# A nanobody against a DUF35 domain protein

The target, a DUF35 domain-containing protein from Verrucomicrobiota: MSAPEEPTNNRLKQAEKITSHPEQYKVCEACGSIVVTRAVTCPSCHGYRFDASSFRVVSQAKDLAMRAAHSVLASDLM

The starting binder, a 121-residue nanobody: QVQLVESGGGLVQAGGSLRLSCAASGYTSIIRWMGWFRQAPGKEREGVAAMSTGTGETLYADSVKGRFTISRDKGKNTVYLQMDSLKPEDTATYYCAAFVRGRYGNLITQWGQGTQVTVSS

Predicted starting complex, target first:
Amino acid sequence: MSAPEEPTNNRLKQAEKITSHPEQYKVCEACGSIVVTRAVTCPSCHGYRFDASSFRVVSQAKDLAMRAAHSVLASDLM
Amino acid sequence: QVQLVESGGGLVQAGGSLRLSCAASGYTSIIRWMGWFRQAPGKEREGVAAMSTGTGETLYADSVKGRFTISRDKGKNTVYLQMDSLKPEDTATYYCAAFVRGRYGNLITQWGQGTQVTVSS
Repeated sequence: MSAPEEPTNNRLKQAEKITSHPEQYKVCEACGSIVVTRAVTCPSCHGYRFDASSFRVVSQAKDLAMRAAHSVLASDLM
Repeated sequence: QVQLVESGGGLVQAGGSLRLSCAASGYTSIIRWMGWFRQAPGKEREGVAAMSTGTGETLYADSVKGRFTISRDKGKNTVYLQMDSLKPEDTATYYCAAFVRGRYGNLITQWGQGTQVTVSS
């Protein structure tokens, strides 16, 4: 699993950082957590298989940003 | 429990065109991205093109921009890769991929079996 959930704005900032420099990250194949390239094991699920493709990194980061944007929109309507 | 079936690979002369298809079946409602990766012998697998099923946003590798076009058939969960102006360096096994919602909320990858594209000079 990824790091503990942070406020929505912080997630959006993290997603932007990742999509701007996707080569610095990779995605755990087991749980989908985004981690830095030097990680040997996934801190969330302890898996050891990763996908470093920029497409995989970018798509996962954009999904995170989409979920944060949806949460903001739902909150704004309340 | 998404299955992906690829088709359309083959041998083509440089400058030619091919169209790849990938049909998704099973629990397709969890698919958030569909796209194409490729792997040439001795090289790492690389992303080619992908499309968000929600927004229609597309991603392309710089090496294929302007030559390849990803599209989809809304009614059938099928994506296509139109490959024009093919070059010998496009020779690879092309894999369909779906990025699907996993049980913890993040996307995980489902892979097709791959289809060979060979571009002769």

The site has two parts. A target helix presents Phe55 and Val58 among polar and charged residues, notably Arg56, Ser59, Gln60, Lys62, Asp63 and Arg67. The other part runs from the target's Cys28 to Gly32, with Arg49 and Asp51 nearby. At the start, the binder's Trp33 (CDR1), Leu59 (CDR2) and Phe99 (CDR3) lie against the helix, while Asn106 (CDR3) reaches the target's Cys31 and Gly32.

All structures and binding outcomes here are computed predictions, not measurements. Each variant is built on and compared with the reference, the best design so far. Mutations are always in the binder, and numbering is sequential along each chain, not an antibody scheme.

## The helix face and CDR3

Trp33Thr with Leu59Ala ranks far worse. In the reference, Trp33 covers the target's Ser59 and Lys62, and Leu59 its Phe55 and Val58. With both side chains cut down, no reliable pose emerges. Lost nonpolar contact is the likely cause, though the two effects cannot be separated.

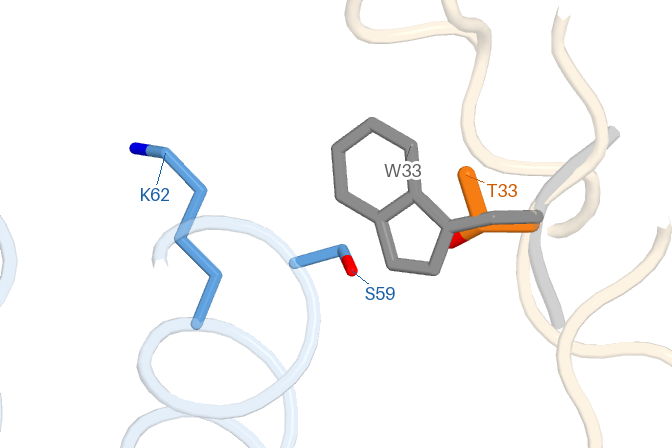
Trp33Thr, overlaid on the earlier pose by the target's Ser59 and Lys62, with the old side chain gray, the new one orange and target residues blue. Here and below, any dashes link polar atoms that lie close in one sampled model; the description keeps to bonds found in a majority of the models.

Gly102Leu also ranks far worse, leaving the pose uncertain. This CDR3 glycine has no consistent contact to lose, so the contacts offer no explanation. The loop may accommodate leucine poorly with its present neighbors.

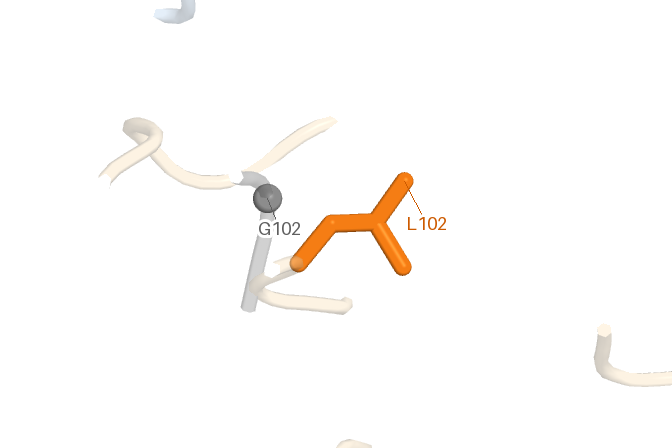
Gly102Leu, overlaid on the earlier pose, with no target residue near enough to draw.

With Phe99Ser, the design ranks far worse and cannot be placed with confidence. The ring rests on the target's Arg56 and Ser59, and a small, polar serine presumably cannot fill that space.

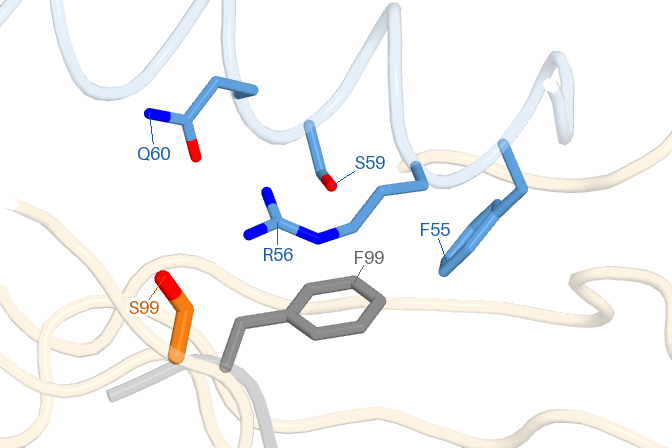
Phe99Ser with the target's Phe55, Arg56, Ser59 and Gln60.

Tyr104Ser with Leu107His ranks better, and both carry into the new reference. Position 104 makes no lasting contact before or after. Leu107 lies on the target's Gln60 and Asp63, but the pose shifts, and His107 instead sits against its Gly32 and pairs backbone to backbone with its Glu29, keeping a backbone hydrogen bond to its Arg56. The binder's Trp33 gains a hydrogen bond to the target's Asp63, while Arg101 loses its salt bridge to that residue and Asn106 leaves the target's Cys31 and Gly32. The new seating plausibly helps, but neither mutation is tested alone.

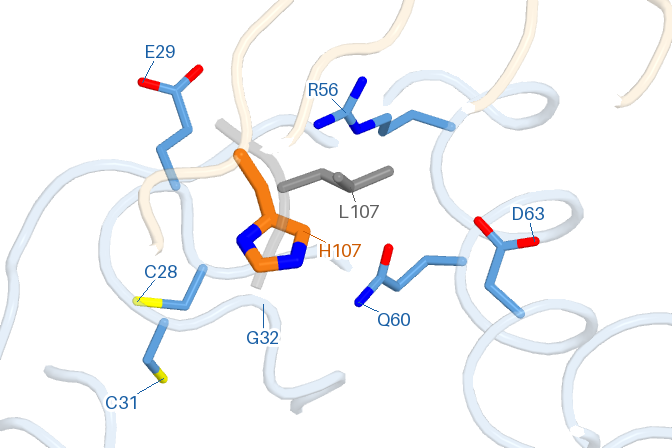
Leu107His among target residues including Glu29, Gly32, Arg56, Gln60 and Asp63.

## Contacts across the CDRs

Together, Leu59Ile, Val100Ile, Gly105Met and Ile108Asp rank far worse, with no dependable pose. Leu59 now spans the target's Phe55, Val58, Ser59 and Lys62, and isoleucine's different branching may fit less well. Val100 and Gly105 only graze the target, while Ile108 hydrogen-bonds through its backbone to the target's Arg56. Any of the four could be responsible.

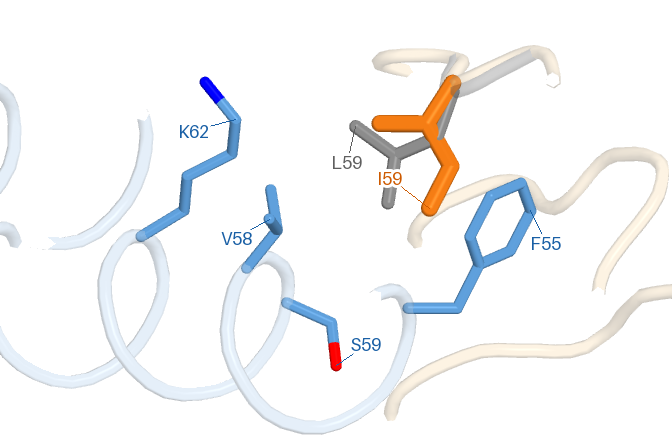
Leu59Ile, overlaid on the earlier pose beside the target's Phe55, Val58, Ser59 and Lys62.

The variant carrying Arg32Met, Glu57Asp, Leu59Ile and Ile108Trp likewise ranks far worse, and its placement is unresolved. Methionine cannot keep Arg32's salt bridge to the target's Asp63, and aspartate shortens Glu57's reach to its Lys62. Leu59Ile recurs, which makes it suspect without isolating it.

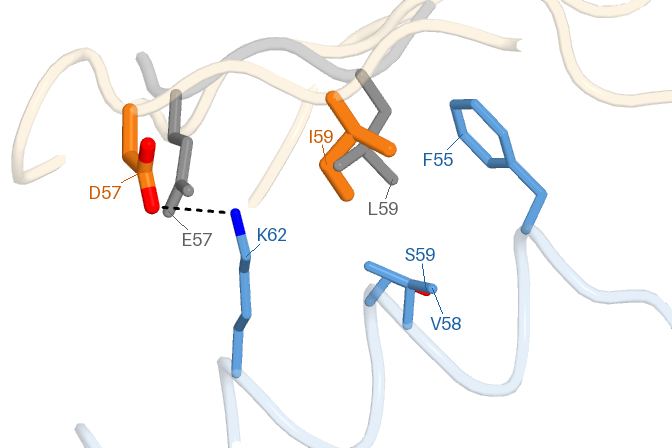
Leu59Ile and Glu57Asp with the target's Phe55, Val58, Ser59 and Lys62.

Phe99Arg plus His107Asp gives no credible pose and ranks far worse. In the reference pose, the first would put a positive charge by the target's Arg56, and the second a negative charge by its Glu29. Either repulsion could contribute, as could losing the rings.

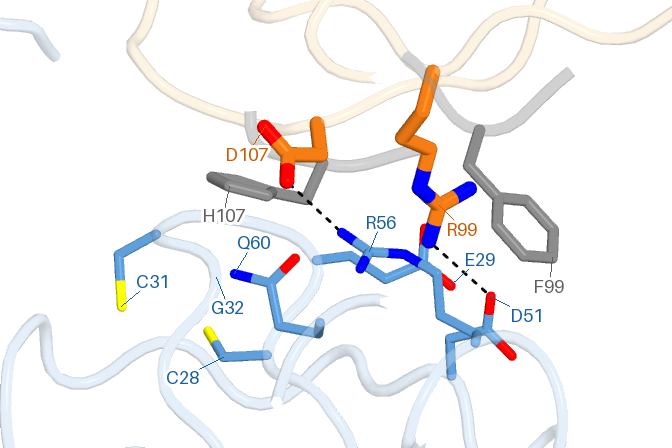
His107Asp and Phe99Arg among target residues including Glu29, Gly32, Arg56 and Gln60.

Phe99Trp, Arg101Gly, Gly105Tyr and Ile108Leu together rank about the same, so the reference stays. Trp99 keeps contact with the target's Arg56 and Ser59, hydrogen-bonding to the latter, but gives up its Phe55. Gly101 removes a positive charge near the target's Arg67, although the binder's Arg32 now approaches that same residue. Tyr105 and Leu108 make only glancing contact. Gains and losses may simply cancel.

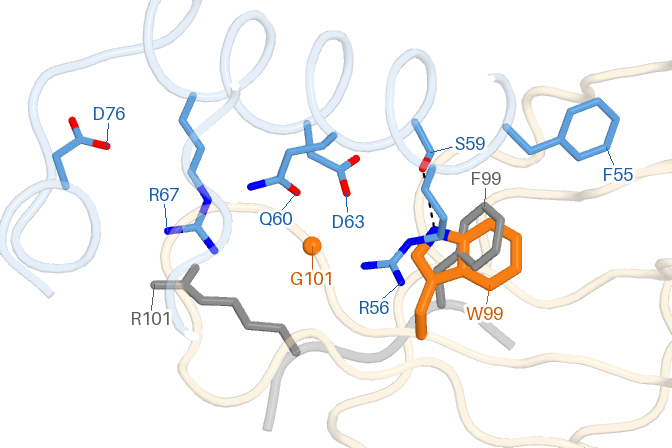
Phe99Trp and Arg101Gly with target residues including Phe55, Arg56, Ser59, Asp63 and Arg67.

## Around the target's Asp63 and Glu29

On its own, Arg32Leu ranks worse. Arginine forms a salt bridge with the target's Asp63, which leucine merely brushes, suggesting that a long, positive side chain suits this acidic spot.

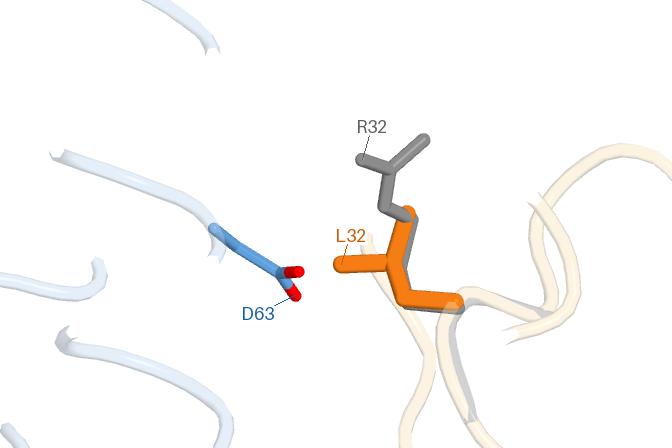
Arg32Leu beside the target's Asp63.

Ile108Arg ranks better and becomes the reference. Where isoleucine offers a backbone hydrogen bond to the target's Arg56, arginine lies along its Glu29 and Arg49 and forms a salt bridge with Glu29. The binder's Asn106 and His107 also gain hydrogen bonds to the backbone of the target's Ala30. Together these apparently outweigh the like charge of Arg49.

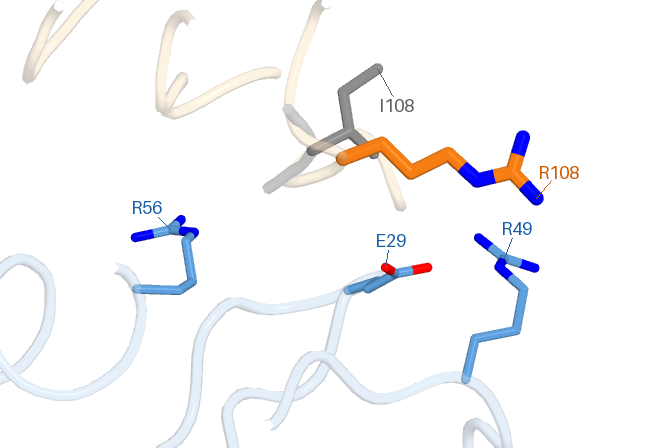
Ile108Arg with the target's Glu29, Arg49 and Arg56.

Combining Ile30Ser, Thr58Ile, His107Leu and Arg108Ile yields a variant that ranks worse. Positions 30 and 58 have no regular target contact either way; the other two mutations restore starting residues. The pose shifts, Leu107 returns to the target's Gln60 and Asp63, and Ile108 touches its Cys31 with no salt bridge to its Glu29. The binder's Arg101 regains its salt bridge to the target's Asp63, but Trp33 loses its hydrogen bond there. This fits the idea that holding Glu29 matters.

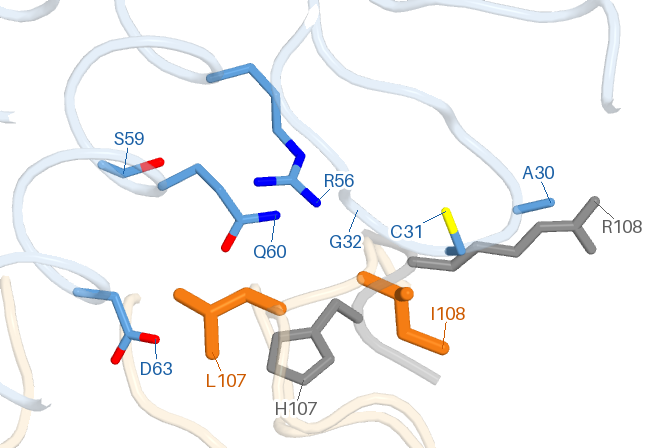
His107Leu and Arg108Ile, with the old binder overlaid on the new pose, near target residues including Cys31, Arg56, Gln60 and Asp63.

## The base of CDR3 and its neighbors

Phe99Trp with Thr109Gln ranks far worse, and no pose is convincing. Phe99 lies on the target's Phe55, Arg56 and Ser59, while Thr109 only skims its Asp51 and Arg56. Tryptophan was tolerated earlier in different company, so either glutamine or the changed context could account for this.

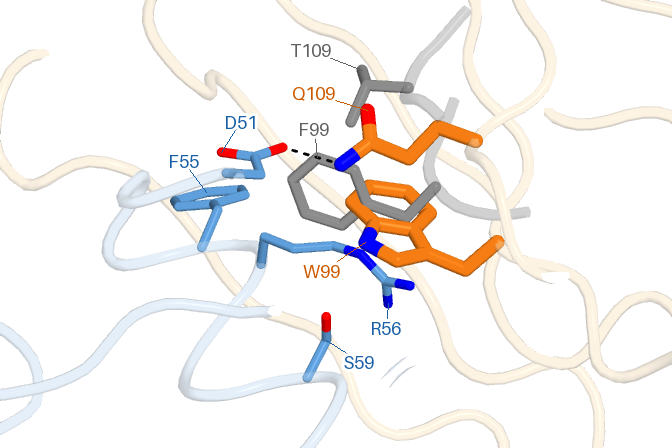
Phe99Trp and Thr109Gln with the target's Asp51, Phe55, Arg56 and Ser59.

Arg32Ile, Phe99Ile, Arg101Gly and Arg108Tyr, made together, rank far worse and leave the docking uncertain. Arg32 has only a light contact with the target's Asp63 in this reference, and Arg101 lies against its Arg67. Losing the ring at 99 and Arg108's salt bridge to the target's Glu29 seems the likelier cause, given the earlier single mutations.

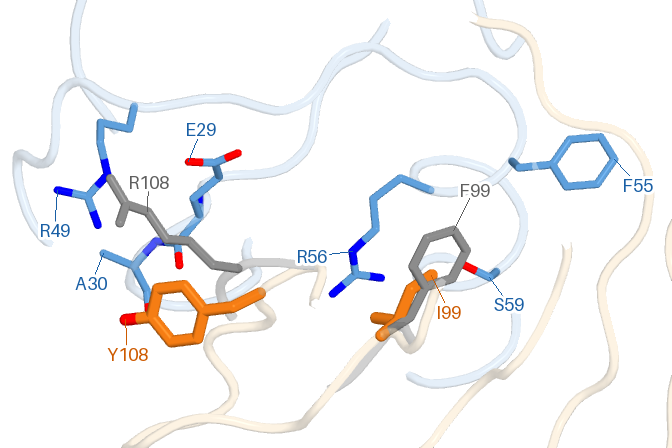
Arg108Tyr and Phe99Ile, overlaid on the earlier pose near target residues including Glu29, Arg49, Phe55 and Arg56.

The set Trp33Asp, Glu57Asp, Phe99Trp and Arg101Gly also ranks far worse, without a trustworthy pose. Trp33 covers the target's Ser59 and Lys62 and donates a hydrogen bond to its Asp63. Aspartate would remove both ring and donor and bring acid near acid. That is a plausible cause, though shortening Glu57, partner of the target's Lys62, may contribute.

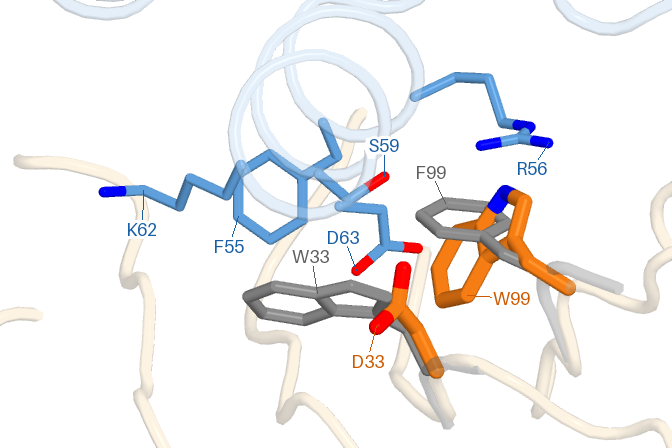
Phe99Trp and Trp33Asp, overlaid on the earlier pose by the target's Phe55, Arg56, Ser59, Lys62 and Asp63.

## Along the CDR3 loop

Ile30Ser with Val100Pro ranks worse. Position 30 stays clear of the target, and proline, like valine, just grazes its Arg56. Elsewhere, the binder's Thr55 gains contact with the target's Met66, and Trp33 loses its hydrogen bond to the target's Asp63. Any effect is probably indirect.

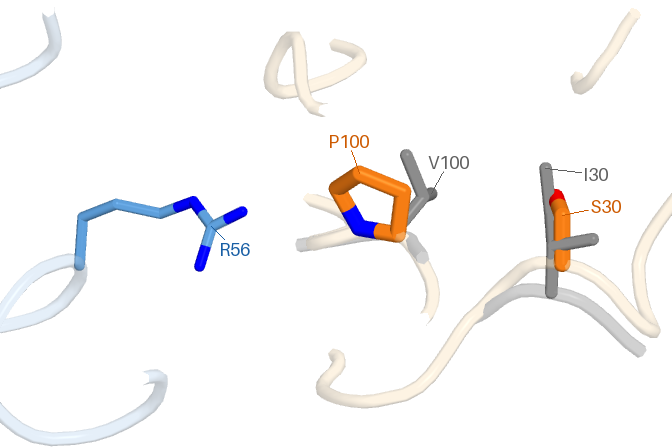
Val100Pro and Ile30Ser with the target's Arg56.

With Gly54Ile, Val100Pro, Gly102Leu and Gly105Asp, the design ranks better, and all four carry forward. Ile54 makes no consistent contact, and Pro100 and Asp105 touch only lightly. Leu102, however, settles against the target's Asp63, Leu64 and Arg67, adding nonpolar contact that glycine lacks. The binder's Arg101 no longer sits charge to charge with the target's Arg67. Hydrogen bonds to the target's Ala30 are lost, but His107 gains one to the backbone of its Cys31.

Gly102Leu alone ranked far worse in the starting design, so its effect evidently depends on context. Proline or the earlier CDR3 mutations may position the leucine, but no variant isolates this.

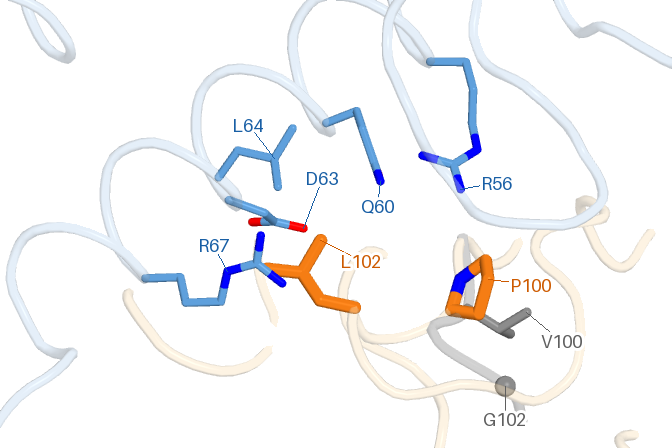
Gly102Leu and Val100Pro, with the old binder overlaid on the new pose, by the target's Arg56, Gln60, Asp63, Leu64 and Arg67.

Ala50Met, Phe99Tyr, His107Ile and Thr109Tyr together rank far worse. Met50 keeps alanine's contact with the target's Phe55, but Tyr99 leaves Phe55 and hydrogen-bonds to the target's Arg56 and Gln60. Ile107 only skims the Cys28 to Gly32 stretch that histidine holds, and Tyr109 trades a hydrogen bond to the target's Asp51 for contact with its Arg56. The binder's Arg32 and Arg108 both lose their salt bridges, so the new hydrogen bonds appear poor compensation.

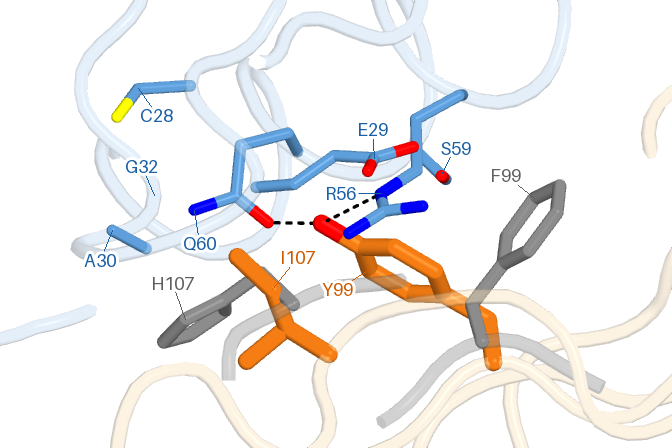
His107Ile and Phe99Tyr among target residues including Glu29, Gly32, Arg56 and Gln60.

Asp105Glu with Arg108Leu ranks worse. Either acid at 105 only brushes the target's Ala30. Leu108 still lies against the target's Glu29 and avoids repelling its Arg49, but cannot form the salt bridge, which is the likeliest explanation.

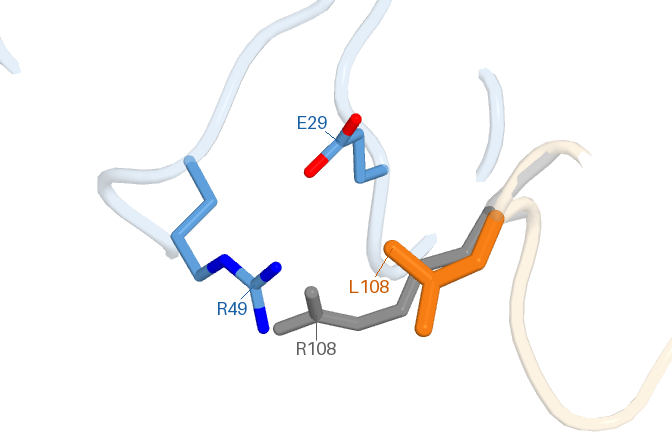
Arg108Leu with the target's Glu29 and Arg49.

## The interface as a whole

The best design carries Gly54Ile, Val100Pro, Gly102Leu, Tyr104Ser, Gly105Asp, Leu107His and Ile108Arg. It ranks far better than the start, with a confidently predicted interface.

Its sequence: QVQLVESGGGLVQAGGSLRLSCAASGYTSIIRWMGWFRQAPGKEREGVAAMSTITGETLYADSVKGRFTISRDKGKNTVYLQMDSLKPEDTATYYCAAFPRLRSDNHRTQWGQGTQVTVSS

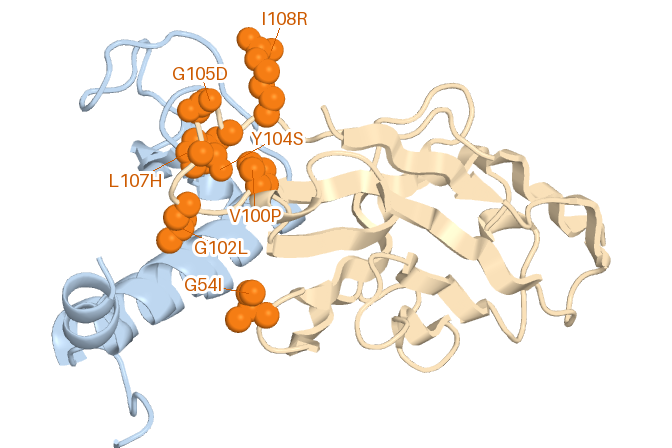
The final complex, target pale blue and binder pale orange, with side chains that differ from the start as orange spheres.

On the target's helix, from Phe55 to Asp63, the predictions favor aromatic and nonpolar cover from the binder's Phe99, Trp33 and Leu59. Phe99 has the most direct support, while the other two were only changed in combinations. Leucine at binder position 102 can extend that cover to the target's Leu64 and Arg67, given a suitable CDR3.

Around this core, they favor long, complementary charges: binder Arg108 for the target's Glu29, Arg32 for its Asp63 and, less directly tested, Glu57 for its Lys62. Histidine at binder position 107 appears to suit the target's Glu29 to Gly32 stretch, combining close contact with hydrogen bonds to its backbone.

The predictions argue against small or charged replacements for the binder's aromatic core, aliphatic or acidic residues at 107, and nonpolar side chains in place of Arg32 or Arg108. They also warn against judging a CDR3 mutation apart from its neighbors.